Minibinder variants against an actinomycete Aha1-like domain

The target was an Activator of Hsp90 ATPase homologue 1/2-like C-terminal domain-containing protein from Actinomycetes: MTTRPPGDPGLTTARSSSTARTDRGYSTSYTVEQSPEEVFAAILDVRAWWTGQVEGRTDEVGAEFSYRHPPQHYSLQRVVELEPGRRVVWRVTDSHLSFISEPGEWTGSEIVFDIVSAAGGTELRFTHVGLVPDVECFDACSMAWVHYVNGSLRSLITTGAGLPDPW

The starting binder had 85 residues: QKLTKEERKEAKEIIKEFFELVKDIDEVEYLFGGKLAHIYFFVDNDYDKAAEKVRKMIDIVDEYPGDEPKEAYKVFMKLVKIILK

Structure prediction before any mutation:
Amino acid sequence: MTTRPPGDPGLTTARSSSTARTDRGYSTSYTVEQSPEEVFAAILDVRAWWTGQVEGRTDEVGAEFSYRHPPQHYSLQRVVELEPGRRVVWRVTDSHLSFISEPGEWTGSEIVFDIVSAAGGTELRFTHVGLVPDVECFDACSMAWVHYVNGSLRSLITTGAGLPDPW
Amino acid sequence: QKLTKEERKEAKEIIKEFFELVKDIDEVEYLFGGKLAHIYFFVDNDYDKAAEKVRKMIDIVDEYPGDEPKEAYKVFMKLVKIILK
Repeated sequence: MTTRPPGDPGLTTARSSSTARTDRGYSTSYTVEQSPEEVFAAILDVRAWWTGQVEGRTDEVGAEFSYRHPPQHYSLQRVVELEPGRRVVWRVTDSHLSFISEPGEWTGSEIVFDIVSAAGGTELRFTHVGLVPDVECFDACSMAWVHYVNGSLRSLITTGAGLPDPW
Repeated sequence: QKLTKEERKEAKEIIKEFFELVKDIDEVEYLFGGKLAHIYFFVDNDYDKAAEKVRKMIDIVDEYPGDEPKEAYKVFMKLVKIILK
């Protein structure tokens, strides 16, 4: 059971040189027994695992959805890649994290889910490209991603229910 | 009871130190990750909620099964002293 569109010049300006050789950002991975298609479907059901106020379409290339956790977090994600059973990519097109000195720090970053068939199941590889140790929110945001990706999304995949409130 | 700027800065550094001590345990995502992120945010934005969440975490930390329970416990208790005075 128990885990790049060429047309967007804004995406590449802050991060293009750092990503030219390798993916650079917070990452985590795990393996689950569920199929790649089940993992893919769970990722797209953002309201079930990345808890907060999610508005907009999450399952169509070109769509945008906002995530709000008042008062500290607003971000707007555009779905830029959907490969069924293989890959989901969001580009962050706007953000406001009220607790850091550069509130738009997420803007221009990418959130990447890679789904890979593995022995005994399916591996999910999560990367937030641009969320590197040097950026101000890295510690807080990586702590949050541990809960939402390793906890909530993994629970959605393996049990059918996310953990929407970390309390 | 509100925290000074220096106390908020110190609390956030302690949260980071605590997370570094516990981040590799098997159940970190359920026990600590999102909770610490919330406390980190509330320290600057909602003292009453930060204090509430720190109190709730005392029981979780008391039951911590990790390899270095004494060091993680000591670091968390520094946070308790700052937040809950």

The site centered on a helical stretch of the target that included D139, M143, V146 and G151, flanked by Q72, F99 and a loop carrying P166 and W167. Binder helices 1 and 2 covered the helical stretch, while helices 2 and 3 met target W167. All structures and binding effects here were computed, and none was measured. Every edit was to the binder, and the starting design served as the first lead.

1. F19->W enlarged a helix 1 ring that lay against target M143 and V146, and G33->A added a methyl in helix 2, where the glycine grazed target M143, A144 and H147. Against the current lead, the pair likely lost on binding by a wide margin. No reliable complex emerged. Either edit could have crowded the target helix, and this variant did not separate them.

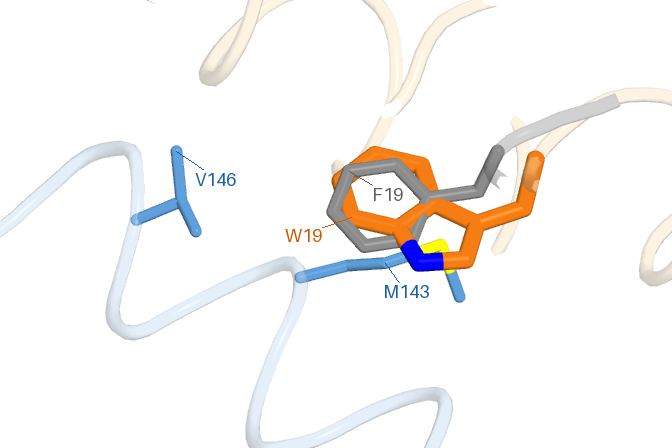
F19->W laid onto the earlier pose by target M143 and V146, with the old side chain gray, the new one orange and target residues blue. The close-ups each come from a single predicted structure, whose polar contacts are dashed; the text follows the consensus of the predictions, so the two can differ.

2. F19->S replaced the same ring over target M143 and V146 with a small polar side chain. Predicted affinity declined sharply, and the binder could not be placed with confidence. Serine probably left this hydrophobic patch uncovered.

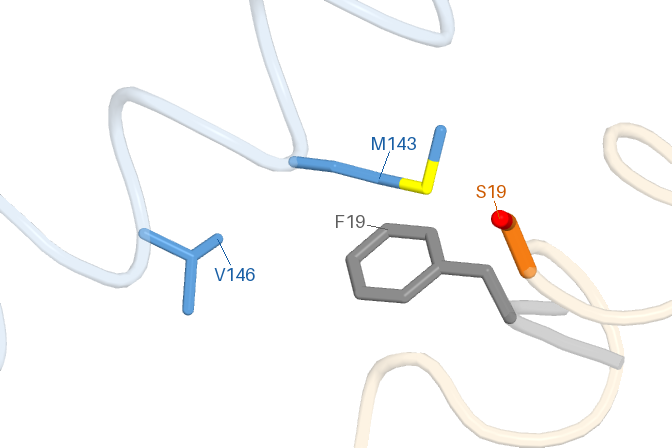
F19->S laid onto the earlier pose, with target M143 and V146.

3. K35->R and F41->W both changed helix 2. K35 had hydrogen-bonded to the backbone of target P166 and rested on W167, while F41 lay against target Q72 and F99. The model suggested little effect on recognition, and neither edit was kept. R35 touched P166 but lost the hydrogen bond and W167. W41 had the same partners as before, so its larger ring apparently added little.

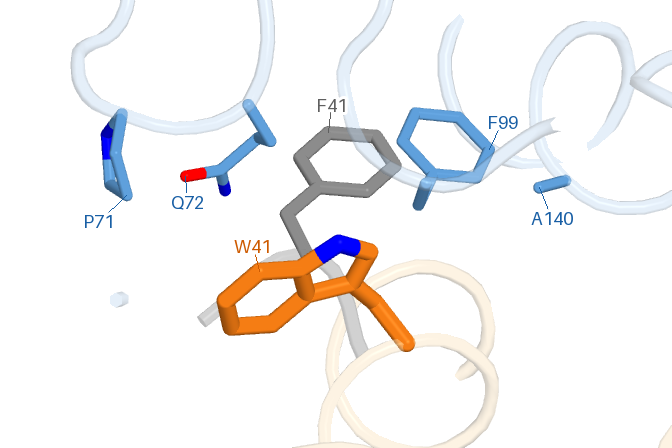
F41->W with target P71, Q72, F99 and A140.

4. This variant combined F19->Y, G33->A, L36->F and D44->K. F19, G33 and L36 all bordered target M143, whereas D44 in helix 2 had no stable partner. Against the current lead, it likely lost heavily on binding. The model found no dependable placement. Enlarging three residues around one methionine may have overfilled the space, though no single edit could be blamed.

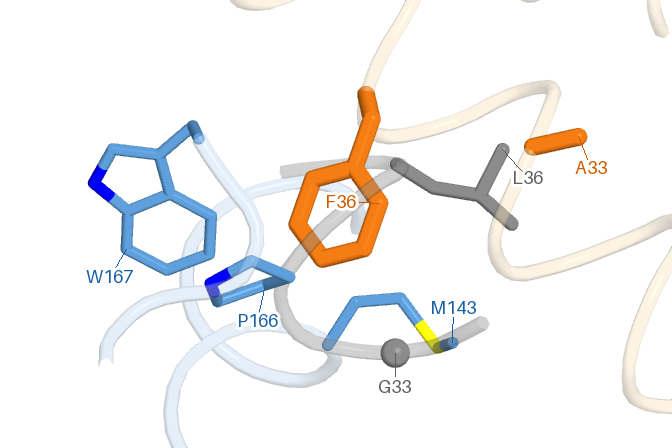
L36->F and G33->A with target M143, P166 and W167.

5. Y30->D, G33->L, L36->I and H38->N all fell in helix 2. Y30 had covered target G151 and L163, G33 and L36 sat by target M143, and H38 lay on target P166 and W167, hydrogen-bonding to the latter. Predicted affinity declined. The binder shifted, and D30 formed a salt bridge with target R154. However, L33 only brushed target V146, I36 lost steady contact, N38 kept only P166, and binder I15 left M143. The new charge pair apparently could not repay the lost packing.

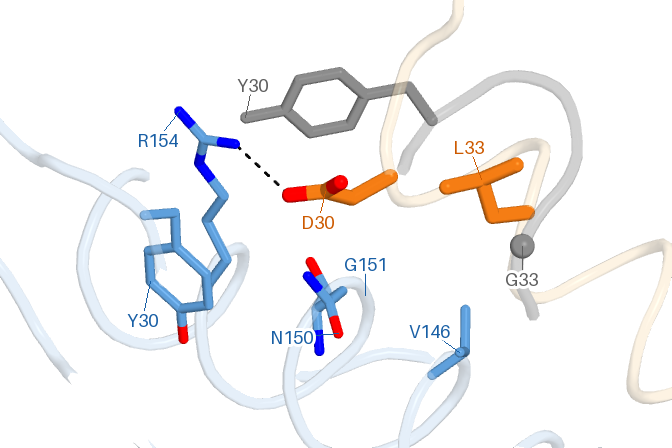
Y30->D and G33->L near target V146, N150, G151 and R154, with the old binder laid onto the new pose.

6. G33->S, L36->V and A37->G changed helix 2 residues facing target M143, with A37 also touching target A144. K56->R changed a helix 3 contact with target W167. The model suggested that the set hindered recognition, and it gave no trustworthy pose. Trimming positions 36 and 37 may have removed packing, and the new glycine may have loosened the helix.

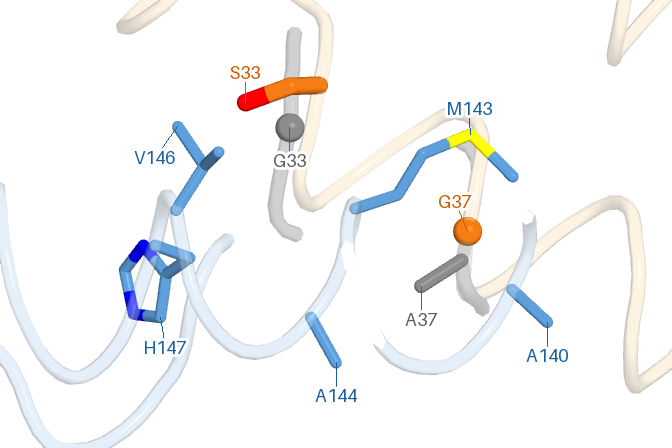
G33->S and A37->G laid onto the earlier pose, with target M143, A144 and H147.

7. K16->R changed the helix 1 residue salt-bridged to target D139, and F41->Y added a hydroxyl beside target Q72 and F99. D44->A and, in helix 3, Y47->F changed residues without stable target contacts. Against the current lead, the variant likely won on binding, and all four edits were carried forward. The pose moved, but R16 and Y41 kept their predecessors' partners, and A44 and F47 gained none. The contacts did not explain the gain.

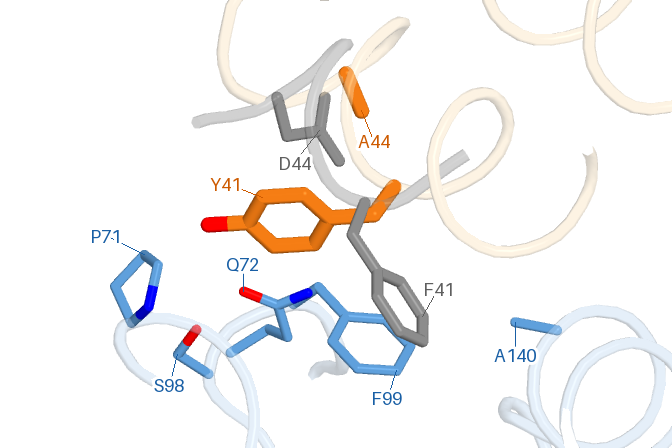
F41->Y and D44->A with target Q72, S98 and F99.

8. F19->W returned on its own, at the ring covering target M143 and V146. Predicted affinity improved, and the variant became the current lead. W19 kept both partners, and binder Y41 picked up target P71. The broader indole probably covered the hydrophobic patch more fully. This cast suspicion on G33->A in variant 1, although the background had since changed.

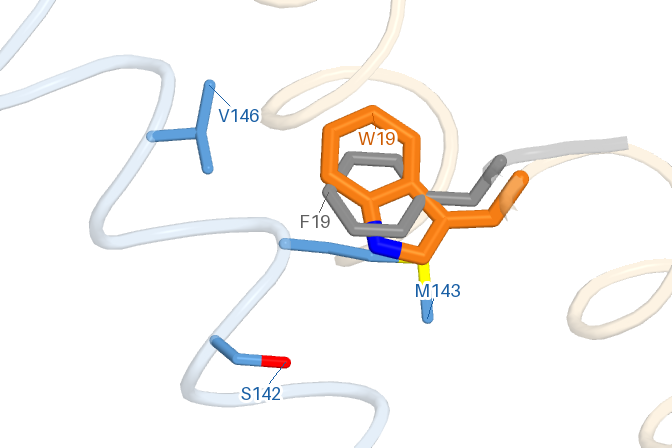
F19->W with target S142, M143 and V146.

9. M57->L altered a helix 3 residue resting on target W167. The model suggested essentially unchanged recognition, and the edit was not kept. The shorter, branched leucine only skimmed W167, and binder H38 also lost its packing there. The methionine's contact therefore seemed to contribute little.

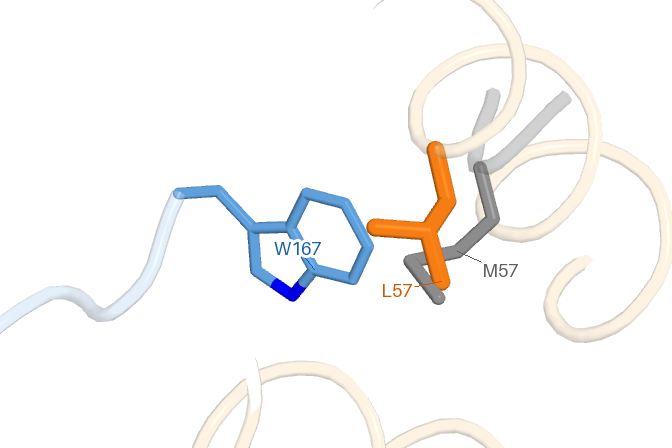
M57->L with target W167.

10. Y30->P was paired with M57->L. In the current lead, Y30 lay along target V146, N150 and G151, and M57 touched target W167. The pair likely lost on binding. P30 reached only V146, while the changes around W167 repeated those of variant 9. Since M57->L alone had been about neutral, the proline was the probable cause. It gave up the tyrosine's broad surface and may have strained helix 2.

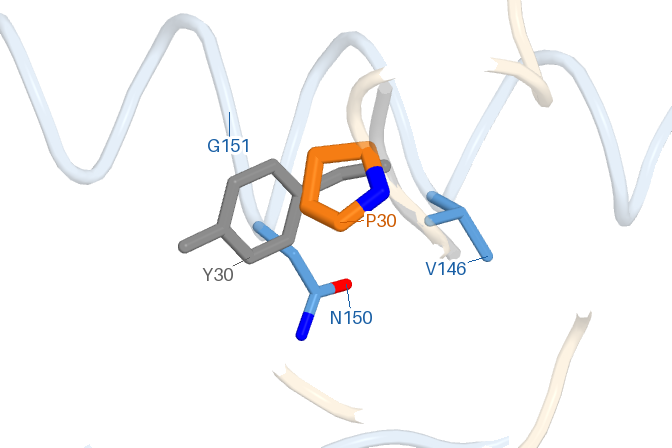
Y30->P with target V146, N150 and G151, the old binder laid onto the new pose.

11. W19->H put a smaller, more polar ring over target M143 and V146. Predicted affinity declined. H19 retained M143 but lost V146, and a new hydrogen bond from binder E29 to target N150 evidently did not compensate. Together with the serine and tryptophan results, this suggested a need for a large hydrophobic ring.

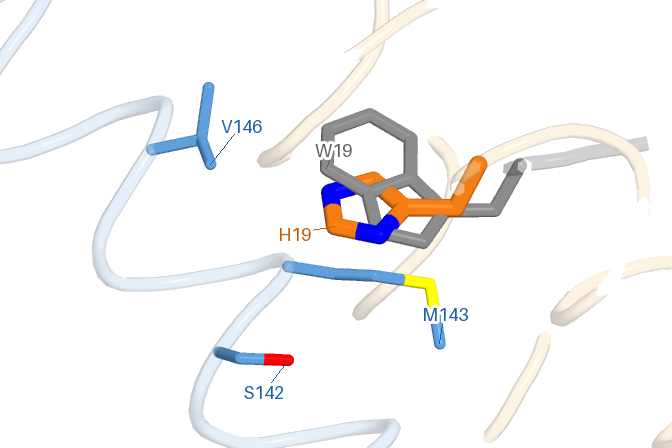
W19->H with target S142, M143 and V146.

12. I15->N made a helix 1 contact with target M143 polar, and G33->A again added a methyl near target M143, A144 and H147. The model suggested severely hindered recognition, with no credible complex. An amide would suit the methionine poorly, and alanine may have propped the helices apart. Every variant replacing G33 had fared worse, but always with other edits present.

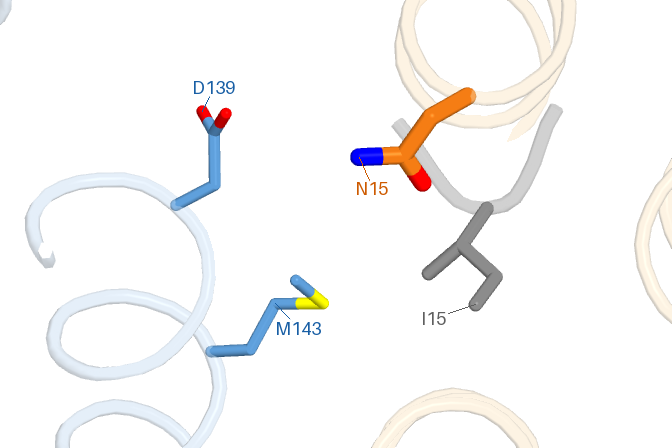
I15->N laid onto the earlier pose, with target D139 and M143.

13. R16->K and W19->F restored the original residues facing target D139 and the M143/V146 patch. K35->F and H38->E replaced residues that lay against target P166 and W167, hydrogen-bonding to the P166 backbone and to W167, respectively. Against the current lead, the variant likely lost on binding. K16 and F19 kept the same partners, and F35 kept the packing without the hydrogen bond. E38 bonded to target H69 and Q72 but left P166, and binder K56 lost W167. Undoing the favorable tryptophan plausibly explained part of the loss.

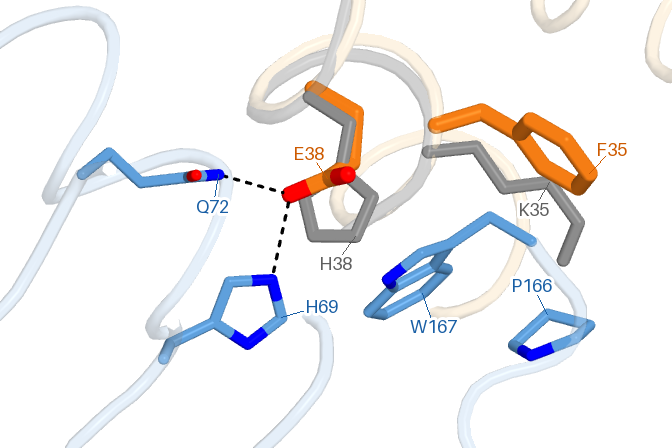
H38->E and K35->F with target H69, Q72, P166 and W167, the old binder laid onto the new pose.

14. E29->L, L36->V and Y40->N changed helix 2 residues that touched target V146, M143 and the D139/A140 pair, respectively. K53->I changed a helix 3 contact with target W167. Predicted affinity fell steeply, and no pose was reliable. The smaller residues at 36 and 40 may have thinned the packing, and β-branched valine and isoleucine suit helices less well, but the causes could not be separated.

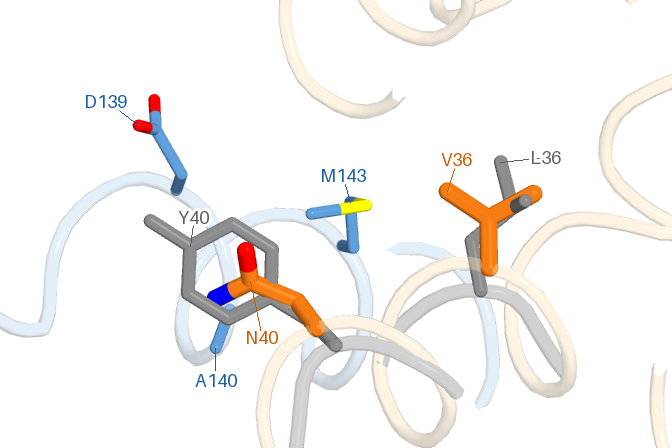
Y40->N and L36->V laid onto the earlier pose, with target D139, A140 and M143.

15. H38->Y enlarged the ring that lay on target P166 and hydrogen-bonded to W167, while Y41->S removed the ring against target P71, Q72 and F99. The model suggested greatly enhanced recognition, and both edits were kept. In a shifted pose, Y38 still rested on P166 and W167 but now hydrogen-bonded to target H69 and lay against it. S41 retained Q72 and F99, and binder E29 gained a backbone hydrogen bond to target H147. Tyrosine probably bridged H69 and the loop, perhaps with serine making room, but neither edit was tested alone.

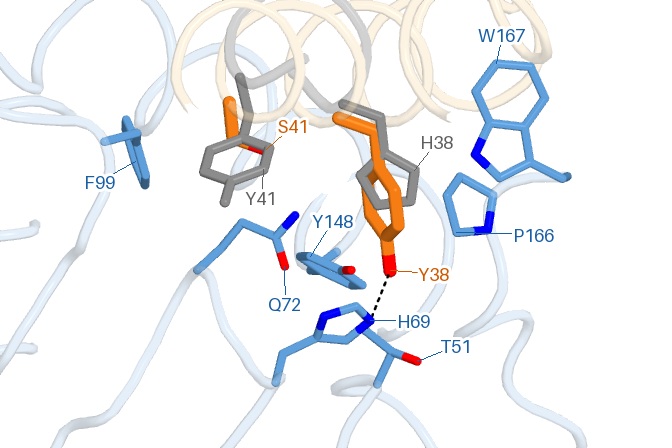
H38->Y and Y41->S with target H69, Q72, F99, P166 and W167.

Variant 15 was the best design overall, with a confidently modelled interface and predicted binding far better than the start. It carried K16->R, F19->W, H38->Y, F41->S, D44->A and Y47->F: QKLTKEERKEAKEIIREFWELVKDIDEVEYLFGGKLAYIYSFVANDFDKAAEKVRKMIDIVDEYPGDEPKEAYKVFMKLVKIILK

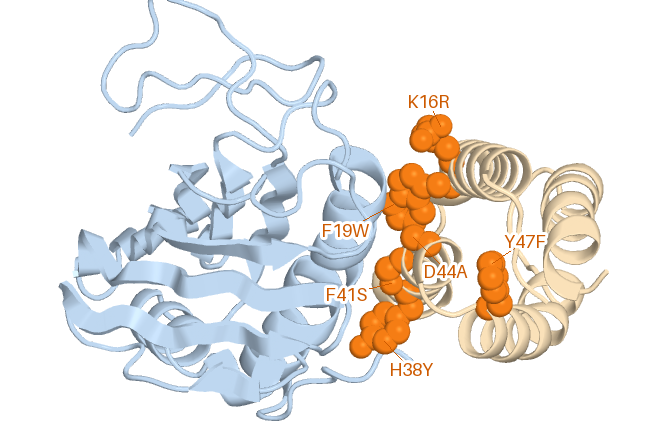
The final complex, with the target pale blue, the binder pale orange and side chains that differ from the start as orange spheres.

The predictions favored a binder that covered target M143 and V146 with a large hydrophobic ring at position 19, best of all tryptophan, with I15 and A37 alongside. They also favored tyrosine at 30 along the target helix, and tyrosine at 38 spanning target H69, P166 and W167, in combination with serine at 41. The best design kept a positive residue at 16 for target D139, E29 paired with target R154, and K35 bonded to the target P166 backbone, although variant 3 lost that bond at little apparent cost. Position 57 tolerated leucine. The changes to avoid were small or polar residues at 19, proline at 30 and, on the evidence of combined edits only, replacements for G33 or L36.